Changes to a nanobody modelled against a DUF6933 domain-containing protein

The starting design was a 126-residue nanobody (VHH), positioned with its CDR2 and CDR3 loops against a largely helical surface of a DUF6933 domain-containing protein from Celerinatantimonas. Every structure and binding outcome described here was computed rather than measured.

Target sequence: MIQLQLSTTVHPALTHSDVDSYDSFRWEWSGHQFTIAQQECLLLMEQQSGYVMLFFDLTGPDYATFLRVWQRRLLAEVLTVSDLDPLSQSRLQFELLERCDQLHIGRRKTLISETMQTAVTGVQLLARHHQCLPENESDEFRWGVILNQARSFQGRTAYQHFTDNCQLWVDHIYATDESTQAIVWH

Starting binder sequence: EVQLVESGGGLVQAGDSLRLSCTASGRTVSDSNVAWFRQAPGKEREFVSVIFMGLGVTDYADSVRGRFSISADSAKNTVYLQMNSLKPEDTAVYYCAVGDGGSWLKYYSENYVEHWGQGTQVTVSS

Folding the sequences together gives this model.
Amino acid sequence: MIQLQLSTTVHPALTHSDVDSYDSFRWEWSGHQFTIAQQECLLLMEQQSGYVMLFFDLTGPDYATFLRVWQRRLLAEVLTVSDLDPLSQSRLQFELLERCDQLHIGRRKTLISETMQTAVTGVQLLARHHQCLPENESDEFRWGVILNQARSFQGRTAYQHFTDNCQLWVDHIYATDESTQAIVWH
Amino acid sequence: EVQLVESGGGLVQAGDSLRLSCTASGRTVSDSNVAWFRQAPGKEREFVSVIFMGLGVTDYADSVRGRFSISADSAKNTVYLQMNSLKPEDTAVYYCAVGDGGSWLKYYSENYVEHWGQGTQVTVSS
Repeated sequence: MIQLQLSTTVHPALTHSDVDSYDSFRWEWSGHQFTIAQQECLLLMEQQSGYVMLFFDLTGPDYATFLRVWQRRLLAEVLTVSDLDPLSQSRLQFELLERCDQLHIGRRKTLISETMQTAVTGVQLLARHHQCLPENESDEFRWGVILNQARSFQGRTAYQHFTDNCQLWVDHIYATDESTQAIVWH
Repeated sequence: EVQLVESGGGLVQAGDSLRLSCTASGRTVSDSNVAWFRQAPGKEREFVSVIFMGLGVTDYADSVRGRFSISADSAKNTVYLQMNSLKPEDTAVYYCAVGDGGSWLKYYSENYVEHWGQGTQVTVSS
């Protein structure tokens, strides 16, 4: 299950992972929106790695359009930044497509994390330095890479942690391939 | 232990240039963010410039923007502050500062800096 937590209250019943006989495998993302240079930026963060994706000018699209844009972007970035062999990339792509129909979106009432605040400040510093904002998805990706390589914890960058997580997802998938039981992504 | 040693200060005339150096030990500047602060006699220590090595960006106080330039030499573990078109109001003790990352806002306020150098005097006469 892929979970996206926006900066509003989460619905607890949908985020509950009380799976009796399994260590549930869950992919958790958080989202925060802020204004910069009179444009709206949405930051999405993978919670275990701190890996971020940037989205600008999302004011106006309906909720269904946002979901399609985000899912396409998630898939494209995972395949681009993962350091997986071609077979593992193809397997991860297949599993992500299967999991996209199982997406849960909640809202979180709590204050944003220090990690998210640091990422927001990084966008503001990049914008001030460049005197412009990303104009397309390639720009958004490039700024994301800069931020993901500039932010470290435990001696590794957020980029490196995310790459490691992609390998762990693949290893988990292969470890469960001989089972008829459903995989629960956390 | 982290140690920071500033050098390159001195007495100059208004309009002259100086280059300050900050050499670090116990820490790699290429993995760090490095700031310069200054303190004029009888005044509070104020932000001058910062280099965010991971982001590849620099920032400056409005009073020095366009005149000062910050850069780094990772091979020498040294950060430089090139100061051009110096004015008498630039007279101060200049300090470099290093922190562990996390919040980048820490480099804009002396209250949140973790490690200071001993300072180097810059005097600009009219």

Residues are numbered sequentially along each chain, without an antibody numbering scheme. In the binder's CDR2, F52 lay against target L125, L55 against target L125 and A150, and V57 against target H129, while D59 formed a salt bridge with target R128. In CDR3, W104 spread across target T118, T121, G122, L125, L147, A150 and R151. Binder L105 rested on target T121, and binder Y108 on target L125.

Each mutant was made from the incumbent, meaning the best design so far, and compared with it. All changes were to the binder.

1. G56R — predicted call: worse. Binder G56, in CDR2, had only grazed target H129, and with arginine there the complex could not be modelled with confidence. So faint a contact did not explain the loss. Glycine allows backbone angles that other residues adopt poorly, so the change may have disturbed the shape of the loop. The starting design remained the incumbent.

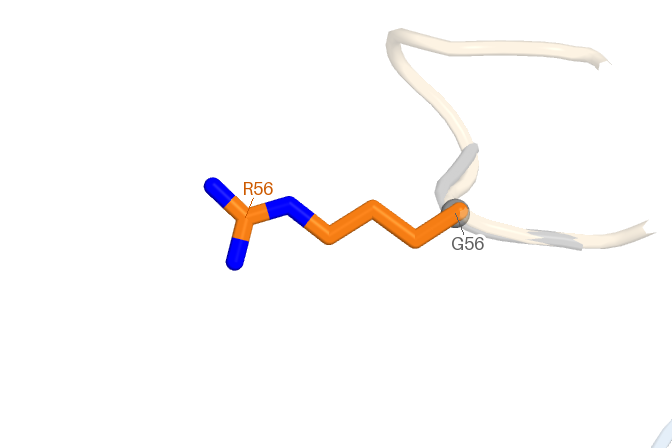
Close-up of G56R, with the old side chain gray and the new one orange; target residues, blue in these views, are too distant to be drawn here. These views use one predicted model apiece and draw its polar contacts as dashes; the description keeps to bonds found in a majority of the models.

2. I'd call L55I a predicted loser for binding the target. Binder L55, in CDR2, had packed against target L125 and A150, whereas the isoleucine mutant found no reliable placement. The two side chains are equally large and both nonpolar, but isoleucine branches closer to the backbone. This suggested that the site was sensitive to shape as well as to hydrophobicity. The change was dropped.

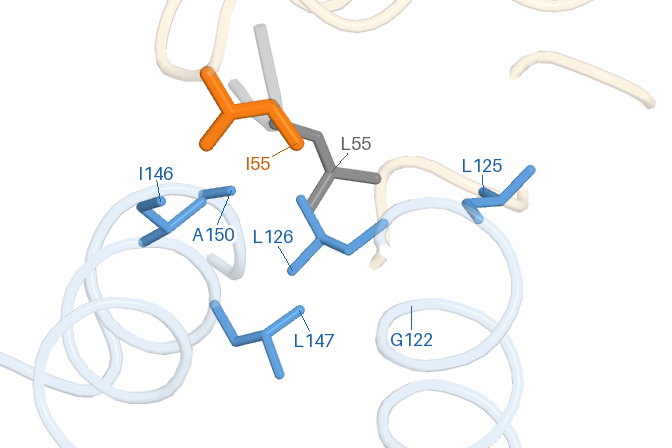
Close-up of L55I with target G122, L125, L126, I146, L147 and A150.

3. In this model, D59W appeared to leave the binder worse at binding the target. The carboxylate of binder D59, in CDR2, had paired with target R128. Tryptophan offered a large neutral ring in place of that negative charge, and no trustworthy complex emerged. Losing the salt bridge was a plausible cause, though this mutant alone could not separate lost charge from added bulk. D59 was retained.

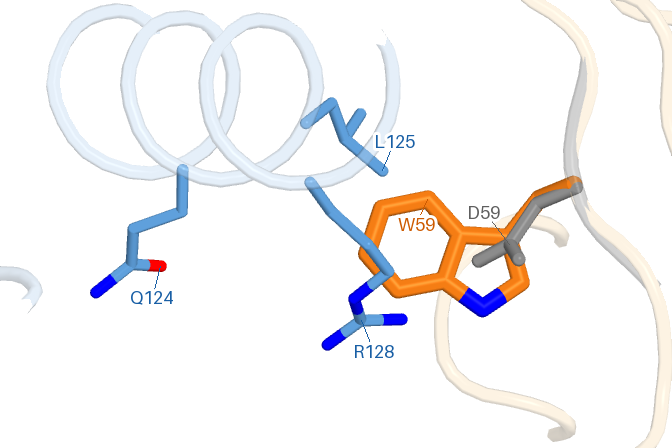
Close-up of D59W, laid onto the incumbent's pose, with target Q124, L125 and R128.

4. Carrying V57Y, the binder was predicted to bind worse than the incumbent. Binder V57 had set a compact nonpolar side chain against target H129, and the mutant's position on the target was uncertain. Tyrosine can stack with histidine, but it needs much more room than valine, and this part of CDR2 may have lacked the space. The valine stayed.

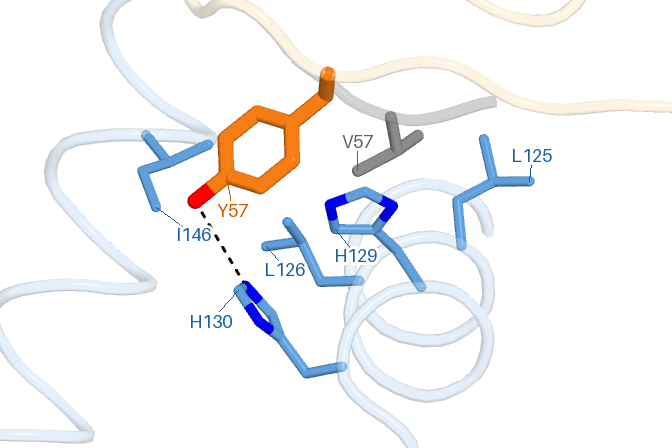
Close-up of V57Y with target L125, L126, H129, H130 and I146.

5. L55E+S103T — computed call: worse. Binder L55 had covered target L125 and A150, while binder S103, in CDR3, had only brushed target T118. The double mutant gave no dependable binding geometry. Glutamate brought a charge to a nonpolar patch and departed from the leucine shape, which made it the likelier cause. The extra methyl group of threonine was not tested alone, however. Neither change was kept.

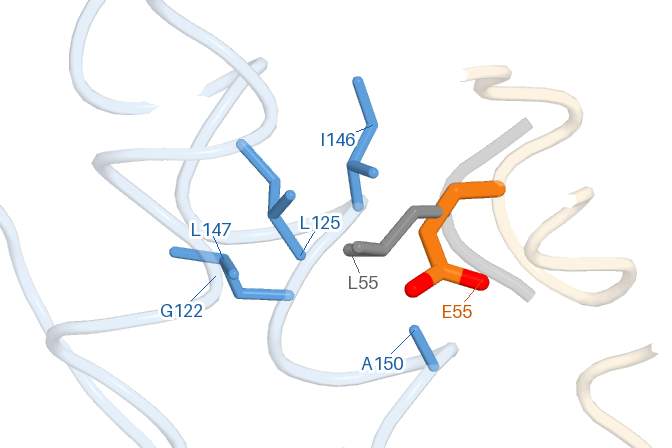
Close-up of L55E, laid onto the incumbent's pose, with target G122, L125, I146, L147 and A150.

6. I'd call D59I a loser for predicted binding to the target. Isoleucine could not replace the salt bridge from binder D59 to target R128, and the model did not settle on a convincing complex. It is much smaller than tryptophan, so the two results at this position pointed toward the missing carboxylate more than toward sheer size. The incumbent was unchanged.

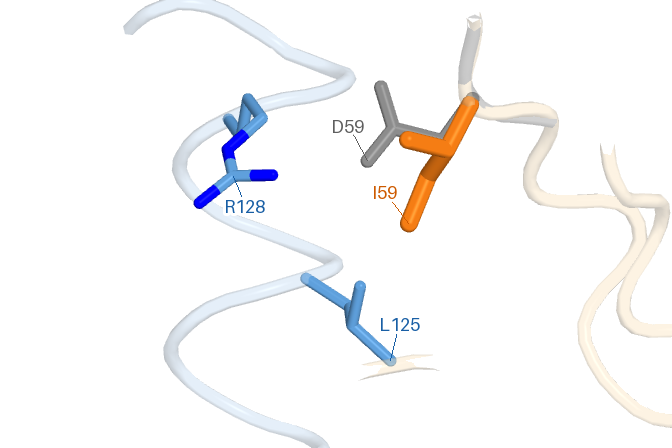
Close-up of D59I, laid onto the incumbent's pose, with target L125 and R128.

7. In this model, G101S+L105I appeared to leave the binder less able to bind the target. Both positions lay in CDR3, where G101 had made no consistent contact with the target and L105 had leaned on target T121. The mutant could not be placed reliably. Serine may have restricted the loop's backbone, or the branching of isoleucine may have spoiled the fit against the helix. The pair did not distinguish these possibilities, and both changes were discarded.

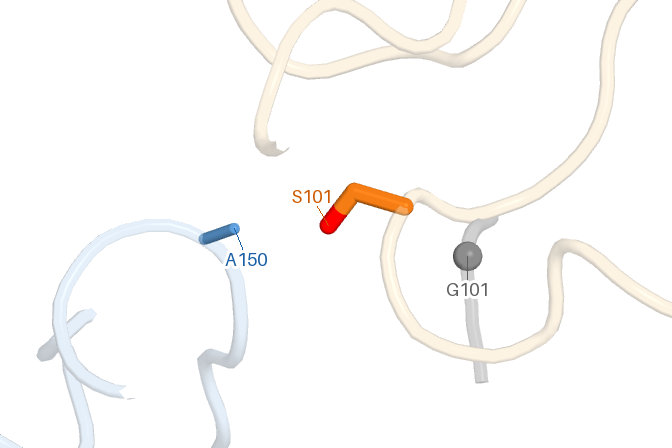
Close-up of G101S, laid onto the incumbent's pose, with target A150.

8. With D59G, the binder was expected to bind worse than the incumbent. Glycine removed the side chain that had reached target R128, and the resulting arrangement was doubtful. A large aromatic residue, a branched aliphatic one and the smallest residue had now all lowered the prediction at binder position 59. The simplest inference was that each lacked the negative charge that complemented the arginine. Aspartate was kept.

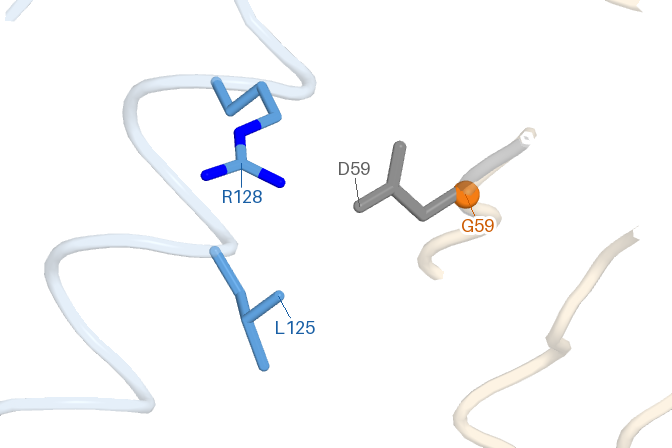
Close-up of D59G, laid onto the incumbent's pose, with target L125 and R128.

9. F52I+G102Y — modelled call: worse. The ring of binder F52, in CDR2, had lain on target L125, and binder G102, in CDR3, had made marginal contact with target T118. No credible docking arrangement was found for the mutant. Isoleucine gave up a broad aromatic face, while tyrosine put a large ring where there had been no side chain. Either lost packing or crowding could have been responsible, and neither change was carried forward.

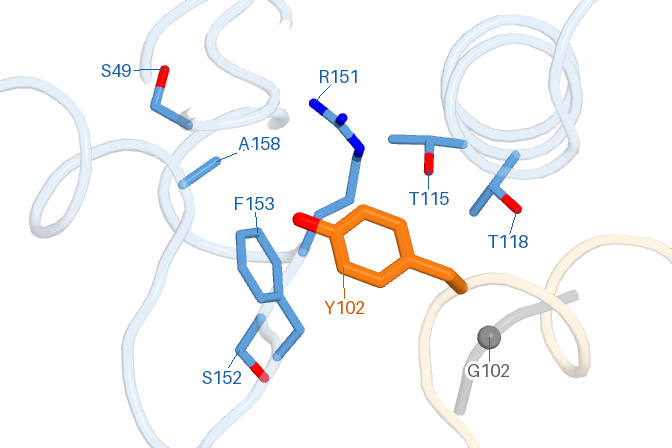
Close-up of G102Y with target S49, T115, T118, R151, S152, F153 and A158.

10. On the prediction, I'd call L105P a loser for binding the target. Binder L105 had packed against target T121, and the proline mutant had no well-defined position on the target. Proline has a shorter reach, lacks a backbone NH and constrains the chain. It may therefore have both given up the leucine's contact and shifted the neighboring binder W104. The leucine remained.

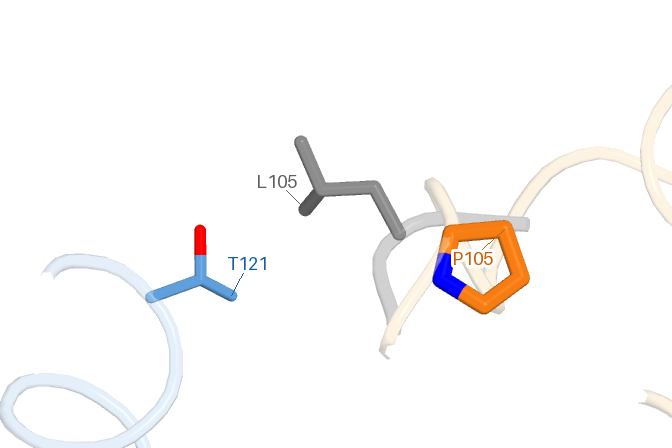
Close-up of L105P, laid onto the incumbent's pose, with target T121.

11. In this model, L55I+S103K appeared to weaken binding to the target. The leucine that had met target L125 and A150 was again replaced, this time alongside the serine that skimmed target T118. The modelled complex was too uncertain to assign new contacts. L55I had already lowered the prediction by itself, so the result showed only that lysine at binder position 103 did not rescue it. The starting design stayed in place.

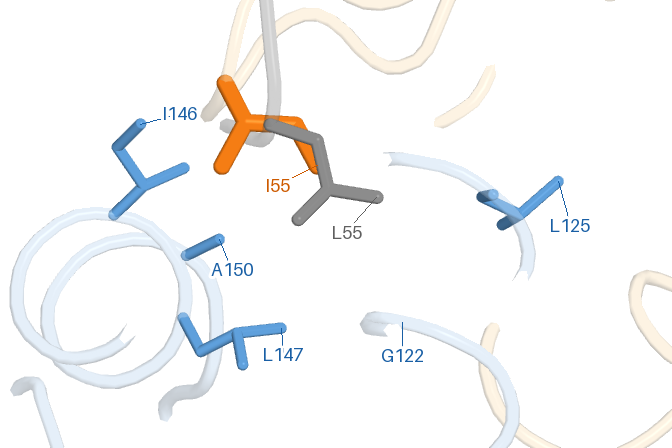
Close-up of L55I, laid onto the incumbent's pose, with target G122, L125, I146, L147 and A150.

12. Carrying V57I+L105K, the binder was computed to bind less well than the incumbent. Binder V57 had contacted target H129 and binder L105 had contacted target T121, but neither replacement could be located with confidence. Isoleucine added only one carbon, whereas lysine exchanged a branched nonpolar tip for a flexible, charged one. Poorer packing at position 105 would fit the isoleucine and proline mutants there too, although crowding at position 57 could not be excluded. Both changes were set aside.

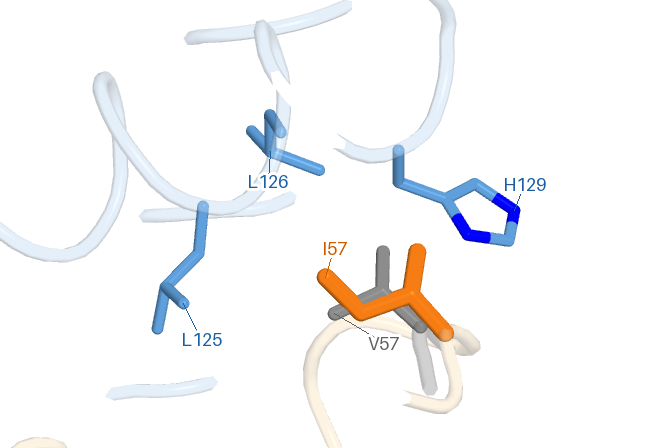
Close-up of V57I with target L125, L126 and H129.

13. F52L+L55K — predicted call: worse. Binder F52 and L55 had both packed on target L125, with L55 also reaching target A150. The mutant yielded no secure binding mode. One change shrank the nonpolar cover over L125 and the other brought a charge beside it, and their effects could not be separated. Every mutant that replaced L55 had fared worse, consistent with a preference for leucine's shape and lack of charge. The incumbent stood.

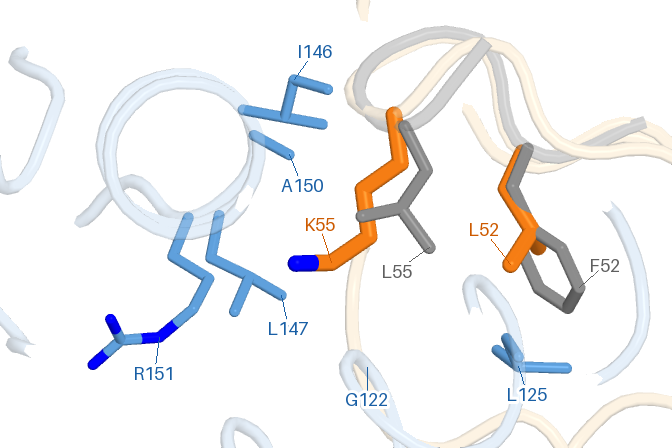
Close-up of F52L+L55K, laid onto the incumbent's pose, with target G122, L125, I146, L147, A150 and R151.

14. I'd call V57I+W104G a loser for modelled binding to the target. Binder V57 had touched target H129, while W104 had made the broadest contact of any binder residue, spanning the target helix around G122 and the region around A150. The mutant could not be seated convincingly. A helical glycine leaves a hollow that a flat ring can fill, so removing the indole was the probable main cause, though it was not tested separately. Neither change was adopted.

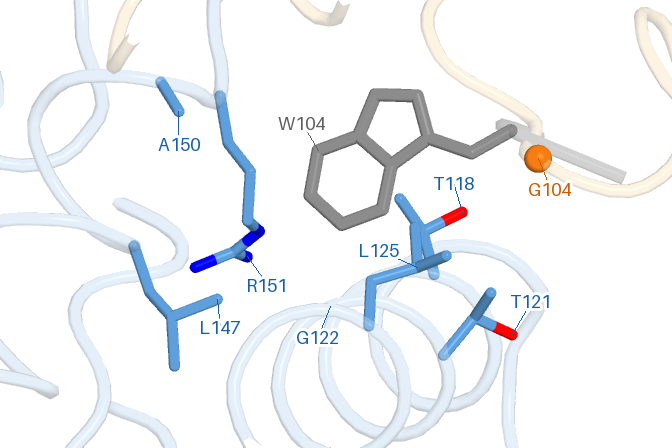
Close-up of W104G, laid onto the incumbent's pose, with target T118, T121, G122, L125, L147, A150 and R151.

15. In this model, G54R appeared to leave the binder far better at binding the target. Binder G54, in CDR2, had scarcely reached target I146 and A150. Arginine packed against A150 and made hydrogen bonds to the backbone of target Q149 and to target S152. Here a target helix gives way to a loop, and such helix ends tend to expose carbonyl oxygens that suit a positively charged hydrogen-bond donor. The long side chain probably helped by reaching these groups while leaving the existing contact residues in place. The G54R mutant became the incumbent.

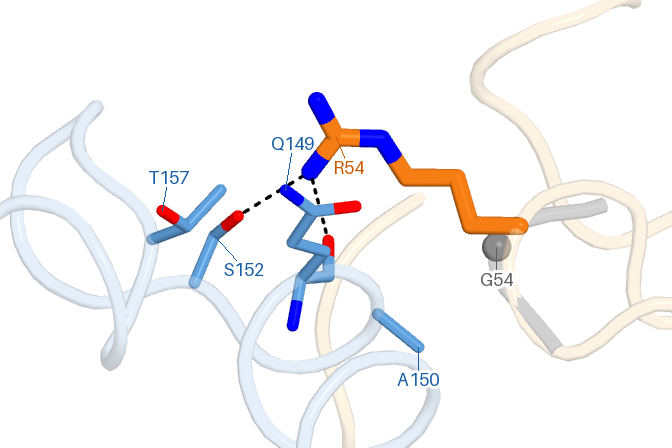
Close-up of G54R with target Q149, A150, S152 and T157.

16. Carrying G102T+S103N, the binder was predicted to bind far better than the incumbent, which already had R54. Binder G102 had only skirted target T118, whereas T102 packed against target S152. N103 stayed in glancing contact with T118, as the serine had. Elsewhere, binder R54 gained a hydrogen bond to the backbone of target A150, and binder L105 gained packing on target Q117 and T118. A small threonine may have fitted beside the target loop more easily than the tyrosine tried earlier, and the distant gains suggested that the interface had resettled. Neither change was isolated, so the credit belonged to the pair, and both were kept.

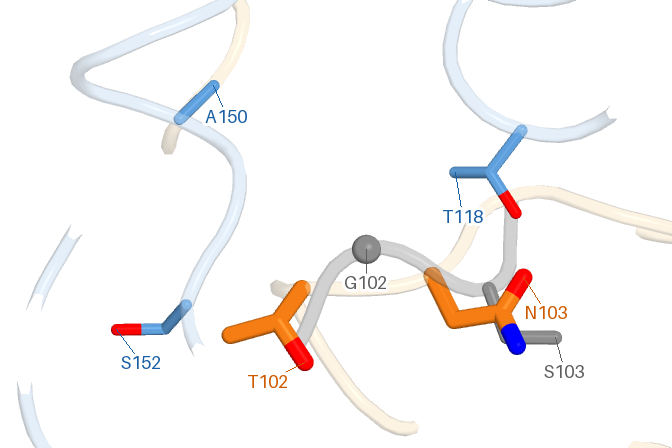
Close-up of G102T+S103N with target T118, A150 and S152.

The best design overall was G54R+G102T+S103N. It was predicted to bind far better than the starting design, although its modelled interface was only moderately confident.

Final binder sequence: EVQLVESGGGLVQAGDSLRLSCTASGRTVSDSNVAWFRQAPGKEREFVSVIFMRLGVTDYADSVRGRFSISADSAKNTVYLQMNSLKPEDTAVYYCAVGDGTNWLKYYSENYVEHWGQGTQVTVSS

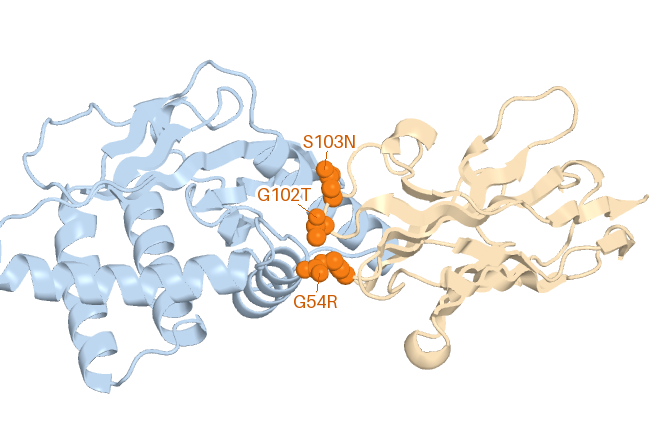
The whole final complex, with the target pale blue, the binder pale orange and the side chains that differ from the start shown as orange spheres.

In the final model, binder F52, L55, V57 and W104 all converged on target L125, with L55 and V57 also meeting target L126. W104 added a hydrogen bond to the backbone of target T118, and binder T58 hydrogen-bonded to target H129. Binder D59 kept its salt bridge to target R128, but framework R65 lay close to that same arginine, a possible repulsion that no mutant tested.

For this target, the predictions favored a nonpolar center with well-placed polar partners around it. The center called for tryptophan at binder position 104, over target G122, with phenylalanine at 52, leucine at 55 and a compact valine at 57 around target L125, and leucine at 105 against the same helix. At the edges, they favored aspartate at 59 opposite target R128, arginine at 54 for the backbone of target Q149 and A150, and the pairing of threonine at 102, beside target S152, with asparagine at 103. They argued against neutralizing D59, reshaping L55, or placing tyrosine at 57, arginine at 56 or proline at 105. With less certainty, since these changes came in pairs, they also disfavored shrinking F52 or W104 and putting charge at 55 or 105. The gains came from changing residues that had made only marginal contact, while every mutant that replaced an established contact residue was predicted to bind worse.